# Fitting a nanobody to a GP-PDE domain-containing protein

This site on a GP-PDE domain-containing protein from Alphaproteobacteria mixes acidic, basic and hydrophobic side chains, mostly on loops. A binder must cover the greasy groups while giving the polar ones partners to replace the water they lose.

Target sequence: MQPELPVVMGHRGAPSIAPENTLLGFTACFQAGARWTETDVCLIGDGTPVIFHDSTLDRCTDQSGSVADIDCADLPRINANQAFPEQGFQSIPTLRQALVHFEALGMGINLELKRHDHVAPEALVEAVGNVFKISDFPAGQLMLSSFDFDALRLAREAFPTATLAVIAENLDADVLDVAAELKASAVNLWWETLSFDQVRQARAKGLLVNIWTANQPEKVASMIEWGVTSLMSDCPQLFQAENPVV

Starting nanobody: QVQLVESGGGSVQAGGSLRLSCAASGRTSSIVAMAWFRQAPGKERENVAVISASGGSTYYAESVKGRFTISRDNAKNTVYLQMNSLKPEDTAVYYCAALVPNDEEGRGDDFEHYWGQGTQVTVSS

Co-folded model of the target and the binder:
Amino acid sequence: MQPELPVVMGHRGAPSIAPENTLLGFTACFQAGARWTETDVCLIGDGTPVIFHDSTLDRCTDQSGSVADIDCADLPRINANQAFPEQGFQSIPTLRQALVHFEALGMGINLELKRHDHVAPEALVEAVGNVFKISDFPAGQLMLSSFDFDALRLAREAFPTATLAVIAENLDADVLDVAAELKASAVNLWWETLSFDQVRQARAKGLLVNIWTANQPEKVASMIEWGVTSLMSDCPQLFQAENPVV
Amino acid sequence: QVQLVESGGGSVQAGGSLRLSCAASGRTSSIVAMAWFRQAPGKERENVAVISASGGSTYYAESVKGRFTISRDNAKNTVYLQMNSLKPEDTAVYYCAALVPNDEEGRGDDFEHYWGQGTQVTVSS
Repeated sequence: MQPELPVVMGHRGAPSIAPENTLLGFTACFQAGARWTETDVCLIGDGTPVIFHDSTLDRCTDQSGSVADIDCADLPRINANQAFPEQGFQSIPTLRQALVHFEALGMGINLELKRHDHVAPEALVEAVGNVFKISDFPAGQLMLSSFDFDALRLAREAFPTATLAVIAENLDADVLDVAAELKASAVNLWWETLSFDQVRQARAKGLLVNIWTANQPEKVASMIEWGVTSLMSDCPQLFQAENPVV
Repeated sequence: QVQLVESGGGSVQAGGSLRLSCAASGRTSSIVAMAWFRQAPGKERENVAVISASGGSTYYAESVKGRFTISRDNAKNTVYLQMNSLKPEDTAVYYCAALVPNDEEGRGDDFEHYWGQGTQVTVSS
């Protein structure tokens, strides 16, 4: 009997084929067959929540320097297509713009609350919450996740019924304690350190296990057999049903 | 630190076939996937096909599905694109790409694309 395939989430869209964390990248993720993406929300210098992973502009964009030094008015002139410059201009999306795009696609999101050093966790969660207060994005298609326990505690207060996940490199007592405190639905764990016993331990506590970042289906085949619920991949197109998991 | 060399491009009549090759050298053990992209005149570059490092998983853009086959020979670190039933719309410069993790710890949180120089494919009616 073959195990059920996990839900595949495009990590920052489909960065293997389109620029990460861009509207084009999220469209490419959908076109590749994924119906969920994992993405990053952080605050720029004026507190605007944007979809962006790094604390600096250098890797993903044609600009350099800290995200703490830009504001919303700068976004239209920053090109976030650096990995694929031949695919045309791609703005850093605001969270609001991204939610409109995800809703139009019918895409589910695992939204990572990414707190950079210039940002208090209260500021991050308040700004994100304010965008969701004016959004019609379906609650059943949203997971909030973070490495940052303070941001997660605040997220539970701001989103009392939301699906939450604790992100960690390793499953340990602190991760399990926070998950229990916040009534989290899942733990999102680094695949390379994950063991069968850790999956059992999380499941015994009522937690689903998701893995990141799985880019080679054959290397995570055992974890799929262990019953992980979802995986995040830079190559979501390689995890579709027509590709056998070995 | 990965070098890619494409070959096999050329001109062919509609309905014909071509086979492209992409030989990889350098830090090839770090490659997690190889891909073919193409760029037609006046168009943006688009993904055509992707293959996992093992060769066990493949992906094709809808426009080429059933006509193109991506494969690899791991002993030669070479990826192929077999292109059958070619149409004038397939005319483009074809680029090989390799996806390599940029993170020294190998977590896969960041990566780079390495590109070949491209090979021209022209399909005449």

All structures and outcomes here are computed predictions, not measurements. Numbering is sequential along each chain rather than by an antibody scheme, and residues belong to the binder unless marked as the target's. Each trial mutates the baseline, the best design so far.

## Trial 1

Q: Is it correct to say that Val32→His/Thr58→Phe/Tyr59→Trp/Asp109→Gln outperforms the baseline?

A: No, it is predicted to underperform badly. In the baseline, Val32 and Tyr59 provide packing, while Thr58 and Asp109 make backbone hydrogen bonds to target Asn243 and Arg12, respectively. The variant cannot be placed reliably, and no single mutation can be blamed.

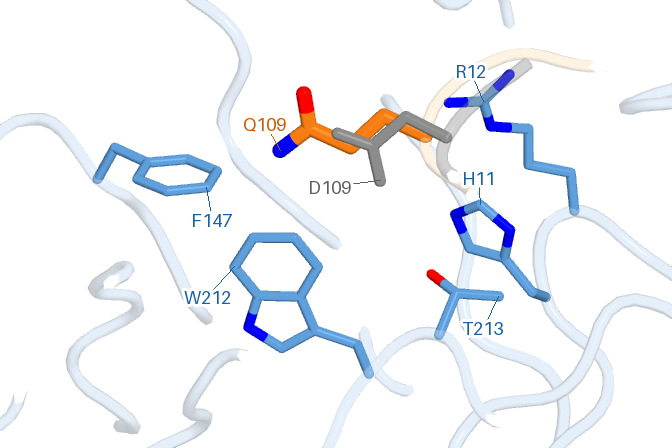
Asp109→Gln near target Arg12 and Trp212, with the old side chain gray, the new one orange and target residues blue. The close-ups each come from a single predicted structure, whose polar contacts are dashed; some don't hold up in repeat predictions, and the text doesn't count them.

## Trial 2

Q: Is binding preserved, improved or reduced following Tyr59→Ile?

A: Predicted binding is greatly reduced. Tyr59 in CDR2 rests against target Ala32 and Gln237, and with isoleucine no dependable binding arrangement emerges. A short, branched side chain probably cannot replace the ring's reach and flat face.

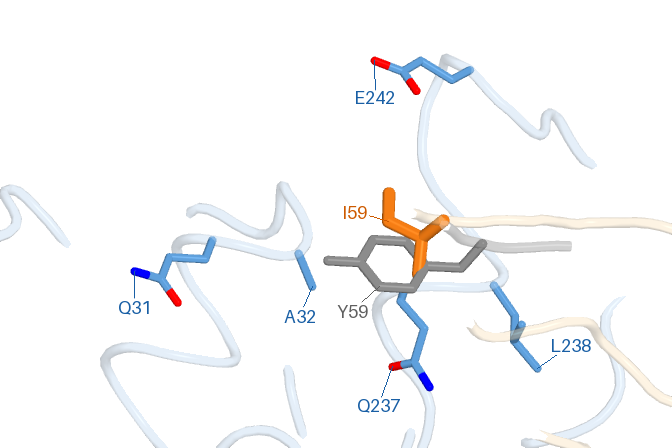
Tyr59→Ile near target Ala32, Gln237 and Leu238.

## Trial 3

Q: Is the Val32→Glu/Glu105→Leu variant predicted to bind more strongly?

A: No, it appears comparable, so the baseline stays. CDR1 position 32 trades packing against target Gln216 for a hydrogen bond to target Asn215, but brings negative charge near target Asp234. These effects may cancel. In CDR3, Glu105 only grazes target Trp190, and leucine finds no lasting partner.

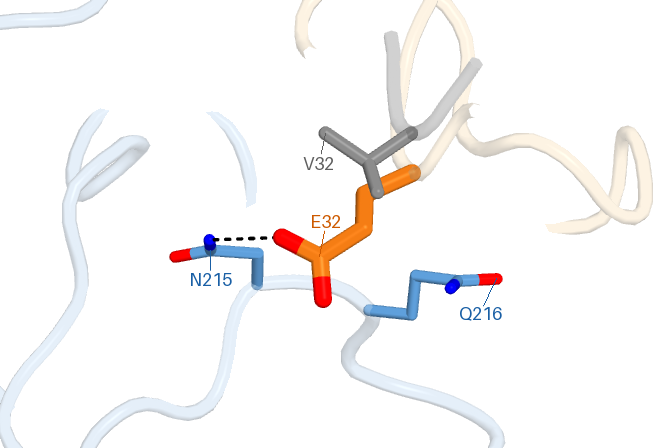
Val32→Glu beside target Asn215 and Gln216.

## Trial 4

Q: Does the Arg107→Asn/His113→Tyr variant outperform the baseline at binding?

A: No, it is predicted to underperform. In CDR3, Asn107 hydrogen-bonds to target Glu169 where arginine forms a salt bridge. Tyr113 keeps histidine's packing but loses the hydrogen bond to the backbone of target Pro15. Either loss could be responsible.

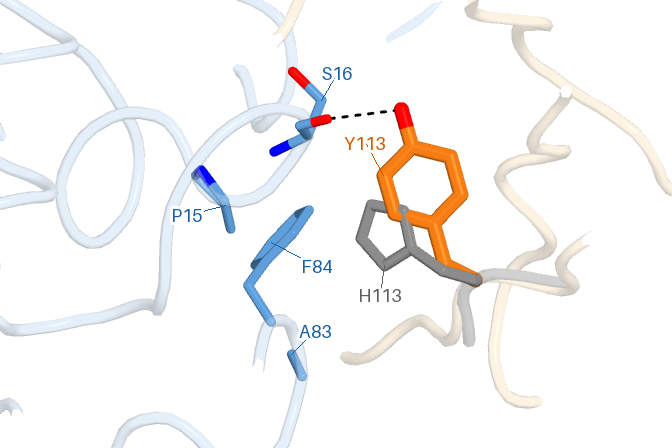
His113→Tyr among target Pro15, Ser16 and Phe84.

## Trial 5

Q: What happens to binding when the nanobody carries Ser52→Ile?

A: Modelled binding deteriorates sharply. Ser52 in CDR2 only brushes target Glu218 and Leu238, yet isoleucine leaves the complex without a convincing pose. A lightly contacting residue may still occupy a space too tight or polar for a bulky hydrocarbon.

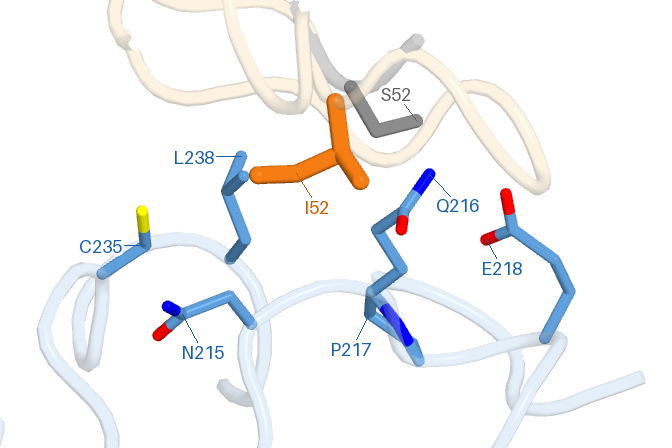
Ser52→Ile laid onto the baseline's pose, near target Gln216, Glu218 and Leu238.

## Trial 6

Q: Is it correct to say that Ser54→Tyr outperforms the baseline?

A: No, its predicted binding is far weaker. Ser54 in CDR2 hydrogen-bonds to target Glu218, whereas tyrosine lies against target Gln216 and Lys219. The ring presumably carries its hydroxyl too far out to keep that bond.

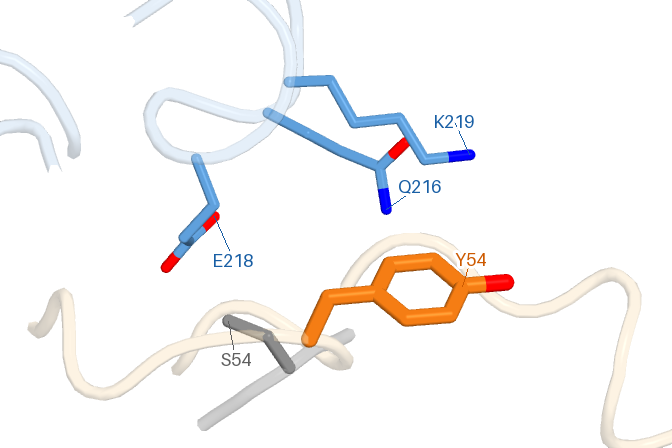
Ser54→Tyr near target Gln216, Glu218 and Lys219.

## Trial 7

Q: Is binding preserved, improved or reduced following Ser54→Arg?

A: It is predicted to be reduced. Arginine touches target Glu218 but neither keeps serine's hydrogen bond nor forms a salt bridge. Opposite charge seems insufficient without suitable geometry.

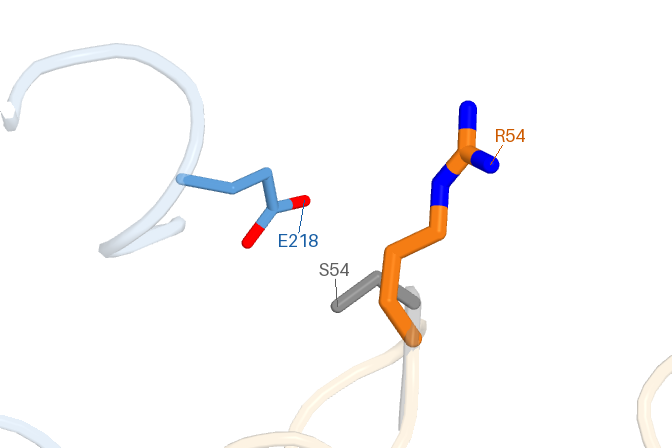
Ser54→Arg beside target Glu218.

## Trial 8

Q: Is the Ser54→His/Thr58→Ile variant predicted to bind more strongly?

A: No, it appears to bind much more weakly. His54 loses the hydrogen bond to target Glu218, while Ile58 retains the backbone bond to target Asn243. Position 54 is the likelier cause, given trials 6 and 7, though Ile58 is not tested alone.

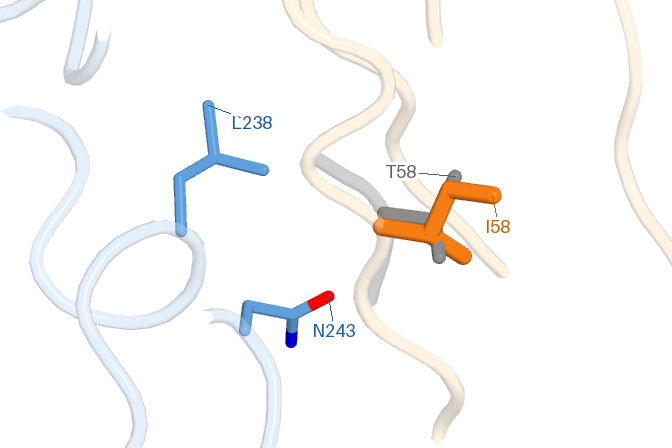
Thr58→Ile near target Leu238 and Asn243.

## Trial 9

Q: Does the Asp110→Phe variant outperform the baseline at binding?

A: Yes, it is predicted to, and it becomes the baseline. Asp110 in CDR3 forms a salt bridge with target Arg59 but sits near the like-charged target Glu20. Phenylalanine gives up the bridge and still lies against that arginine. Removing the repulsion while keeping the packing may outweigh the lost ion pair.

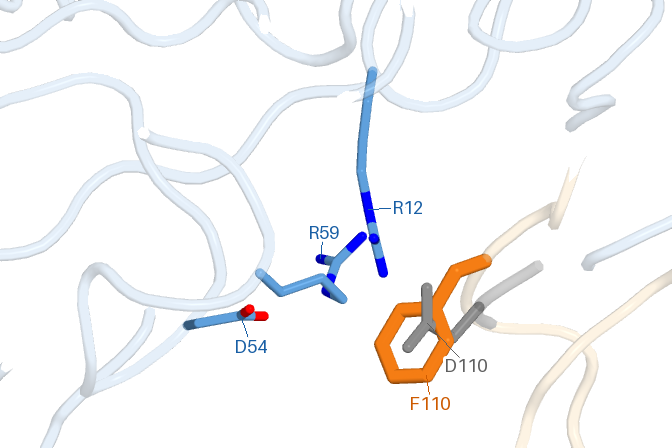
Asp110→Phe among target Arg12, Asp54 and Arg59.

## Trial 10

Q: What happens to binding with Ile31→Thr/Val50→Ala/Gly56→Ser/Phe110→Tyr?

A: It is expected to deteriorate severely. Ala50 in CDR2 scarcely reaches target Leu238, which valine packs against. Tyr110 still meets target Arg59, and Thr31 and Ser56 make only glancing contacts. Lost hydrophobic packing at position 50 is a plausible cause, but it is not isolated.

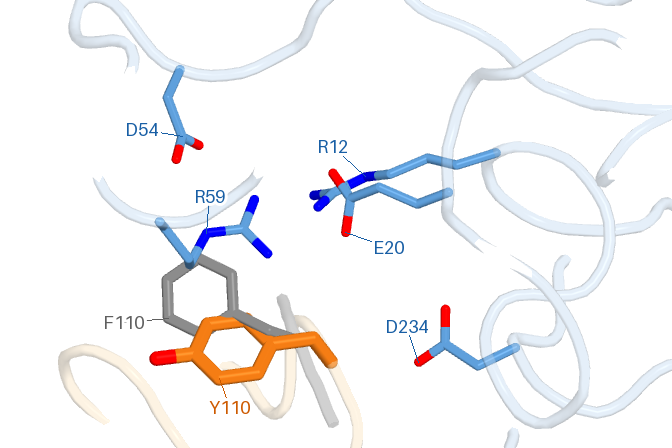
Phe110→Tyr near target Glu20, Asp54 and Arg59.

## Trial 11

Q: Is it correct to say that Ala53→Gly/Leu99→Phe/Phe110→Asn/His113→Val outperforms the baseline?

A: Yes, predicted binding improves, and all four mutations carry forward. Asn110 adds a hydrogen bond to target Arg59 without restoring negative charge. Val113 gives up histidine's bond to the backbone of target Ser16 and nestles against target Ala83 and Phe84. Phe99, like leucine, meets target Ser16, and position 53 still skims target Gln216. The credit belongs to the combination.

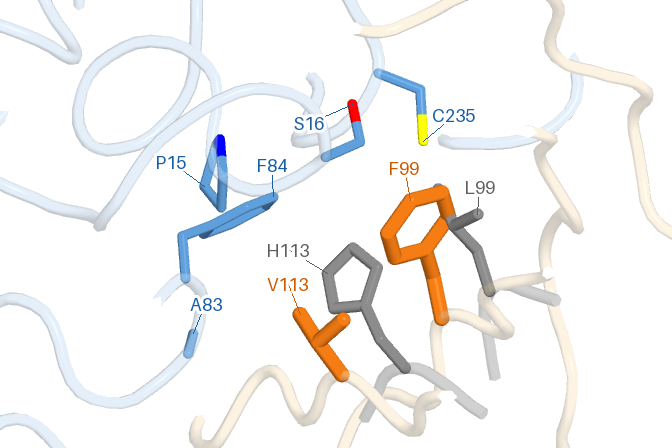
His113→Val and Leu99→Phe near target Ser16, Ala83 and Phe84.

## Trial 12

Q: Is binding preserved, improved or reduced following Gly53→Leu/Gly56→Ala/Pro101→Leu/Phe111→Gln?

A: Computed binding is greatly reduced. CDR2 loses backbone hydrogen bonds from position 56 to target Glu218 and from Ser54 to target Gln216, and both leucines make only marginal contact. Gln111 gains a hydrogen bond to target Asp234 but loses phenylalanine's packing against target Ser16. Replacing flexible glycines or removing the aromatic ring could each be costly.

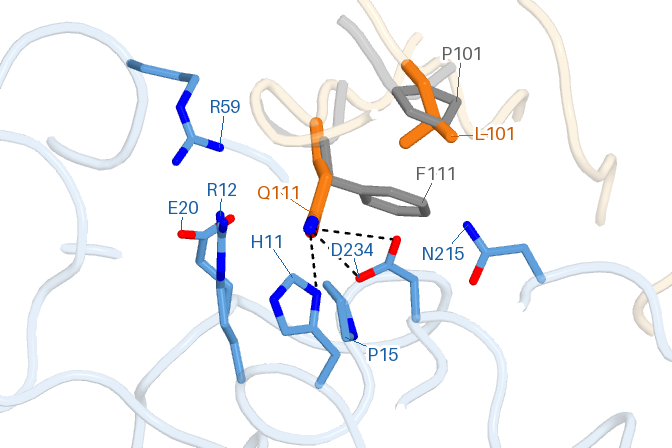
Phe111→Gln and Pro101→Leu near target Pro15, Asn215 and Asp234.

## Trial 13

Q: Is the Val50→Ile/Glu112→Tyr variant predicted to bind more strongly?

A: Yes, it appears to, and it becomes the baseline. Ile50 keeps valine's contacts with target Gln237 and Leu238 and, being one carbon larger, also reaches target Cys235. Tyr112 in CDR3 lies against target Arg59, which glutamate hardly touches. Either gain in packing could explain the improvement.

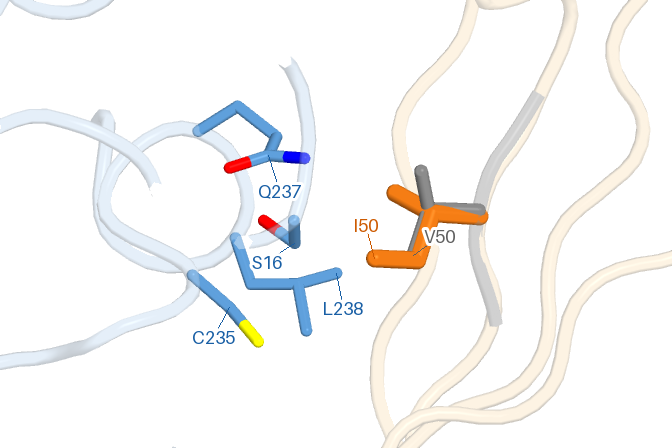
Val50→Ile beside target Cys235, Gln237 and Leu238.

## Trial 14

Q: Does the Phe111→Gly/Tyr112→Phe variant outperform the baseline at binding?

A: No, it is predicted to fall far short. In the baseline, Phe111 fits against target Pro15, Ser16 and Asp234, and Tyr112 against target Arg59. The variant has no trustworthy placement. Losing a whole ring and loosening the backbone probably matters more than losing a hydroxyl, although the two are not separated.

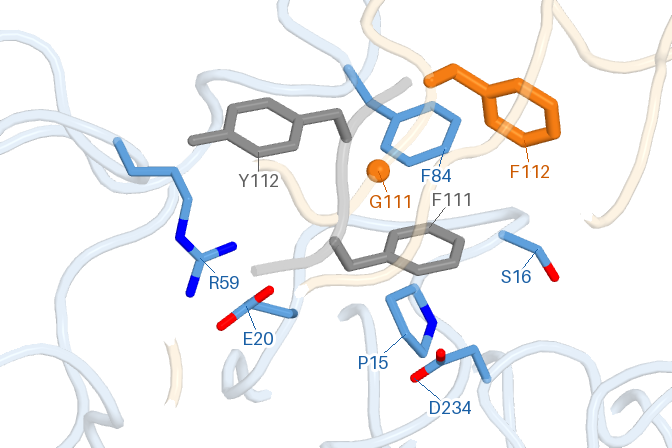
Phe111→Gly and Tyr112→Phe near target Pro15, Ser16, Arg59 and Asp234.

## Trial 15

Q: What happens to binding when the nanobody carries Ile50→Val/Phe99→Leu?

A: Predicted binding deteriorates steeply, so the baseline stays. Both mutations restore starting residues. Val50 keeps contact with target Leu238 but loses target Cys235 and Gln237, while Leu99 still meets target Ser16. Bulk seems to matter at one or both positions, though the contacts reveal no advantage for Phe99 itself.

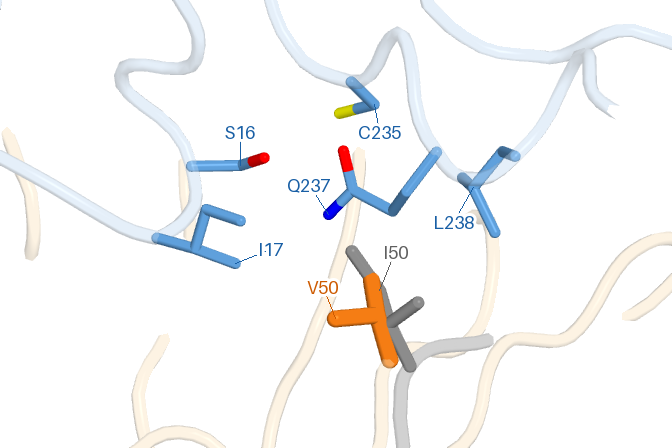
Ile50→Val near target Cys235, Gln237 and Leu238.

## What this target wants

The best design comes from trial 13 and is predicted to bind far better than the start. It carries Val50→Ile/Ala53→Gly/Leu99→Phe/Asp110→Asn/Glu112→Tyr/His113→Val.

Final sequence: QVQLVESGGGSVQAGGSLRLSCAASGRTSSIVAMAWFRQAPGKERENVAIISGSGGSTYYAESVKGRFTISRDNAKNTVYLQMNSLKPEDTAVYYCAAFVPNDEEGRGDNFYVYWGQGTQVTVSS

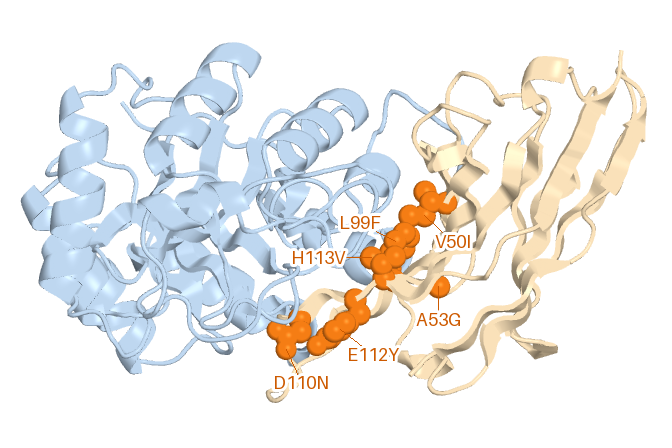
The whole final complex, with the target pale blue, the binder pale orange and side chains that differ from the start as orange spheres.

In CDR2, the predictions favor small polar residues flanked by larger packing groups. Ser52, Ser54 and Ser57 hydrogen-bond to target Glu218, while Ile50 covers target Cys235, Gln237 and Leu238, and Tyr59 rests against target Gln237 and Asn243.

In CDR3, they favor a neutral residue at position 110 beside target Arg59. With support only from combined mutations, they also favor Arg107 paired with target Glu169, aromatic rings at 99, 111 and 112, and a compact hydrophobic Val113 against target Phe84.

The predictions argue against adding bulk at 52 or 54, replacing Tyr59 with isoleucine, or keeping an acid at 110. Less certainly, they also discourage shrinking position 50 or removing the ring at 111.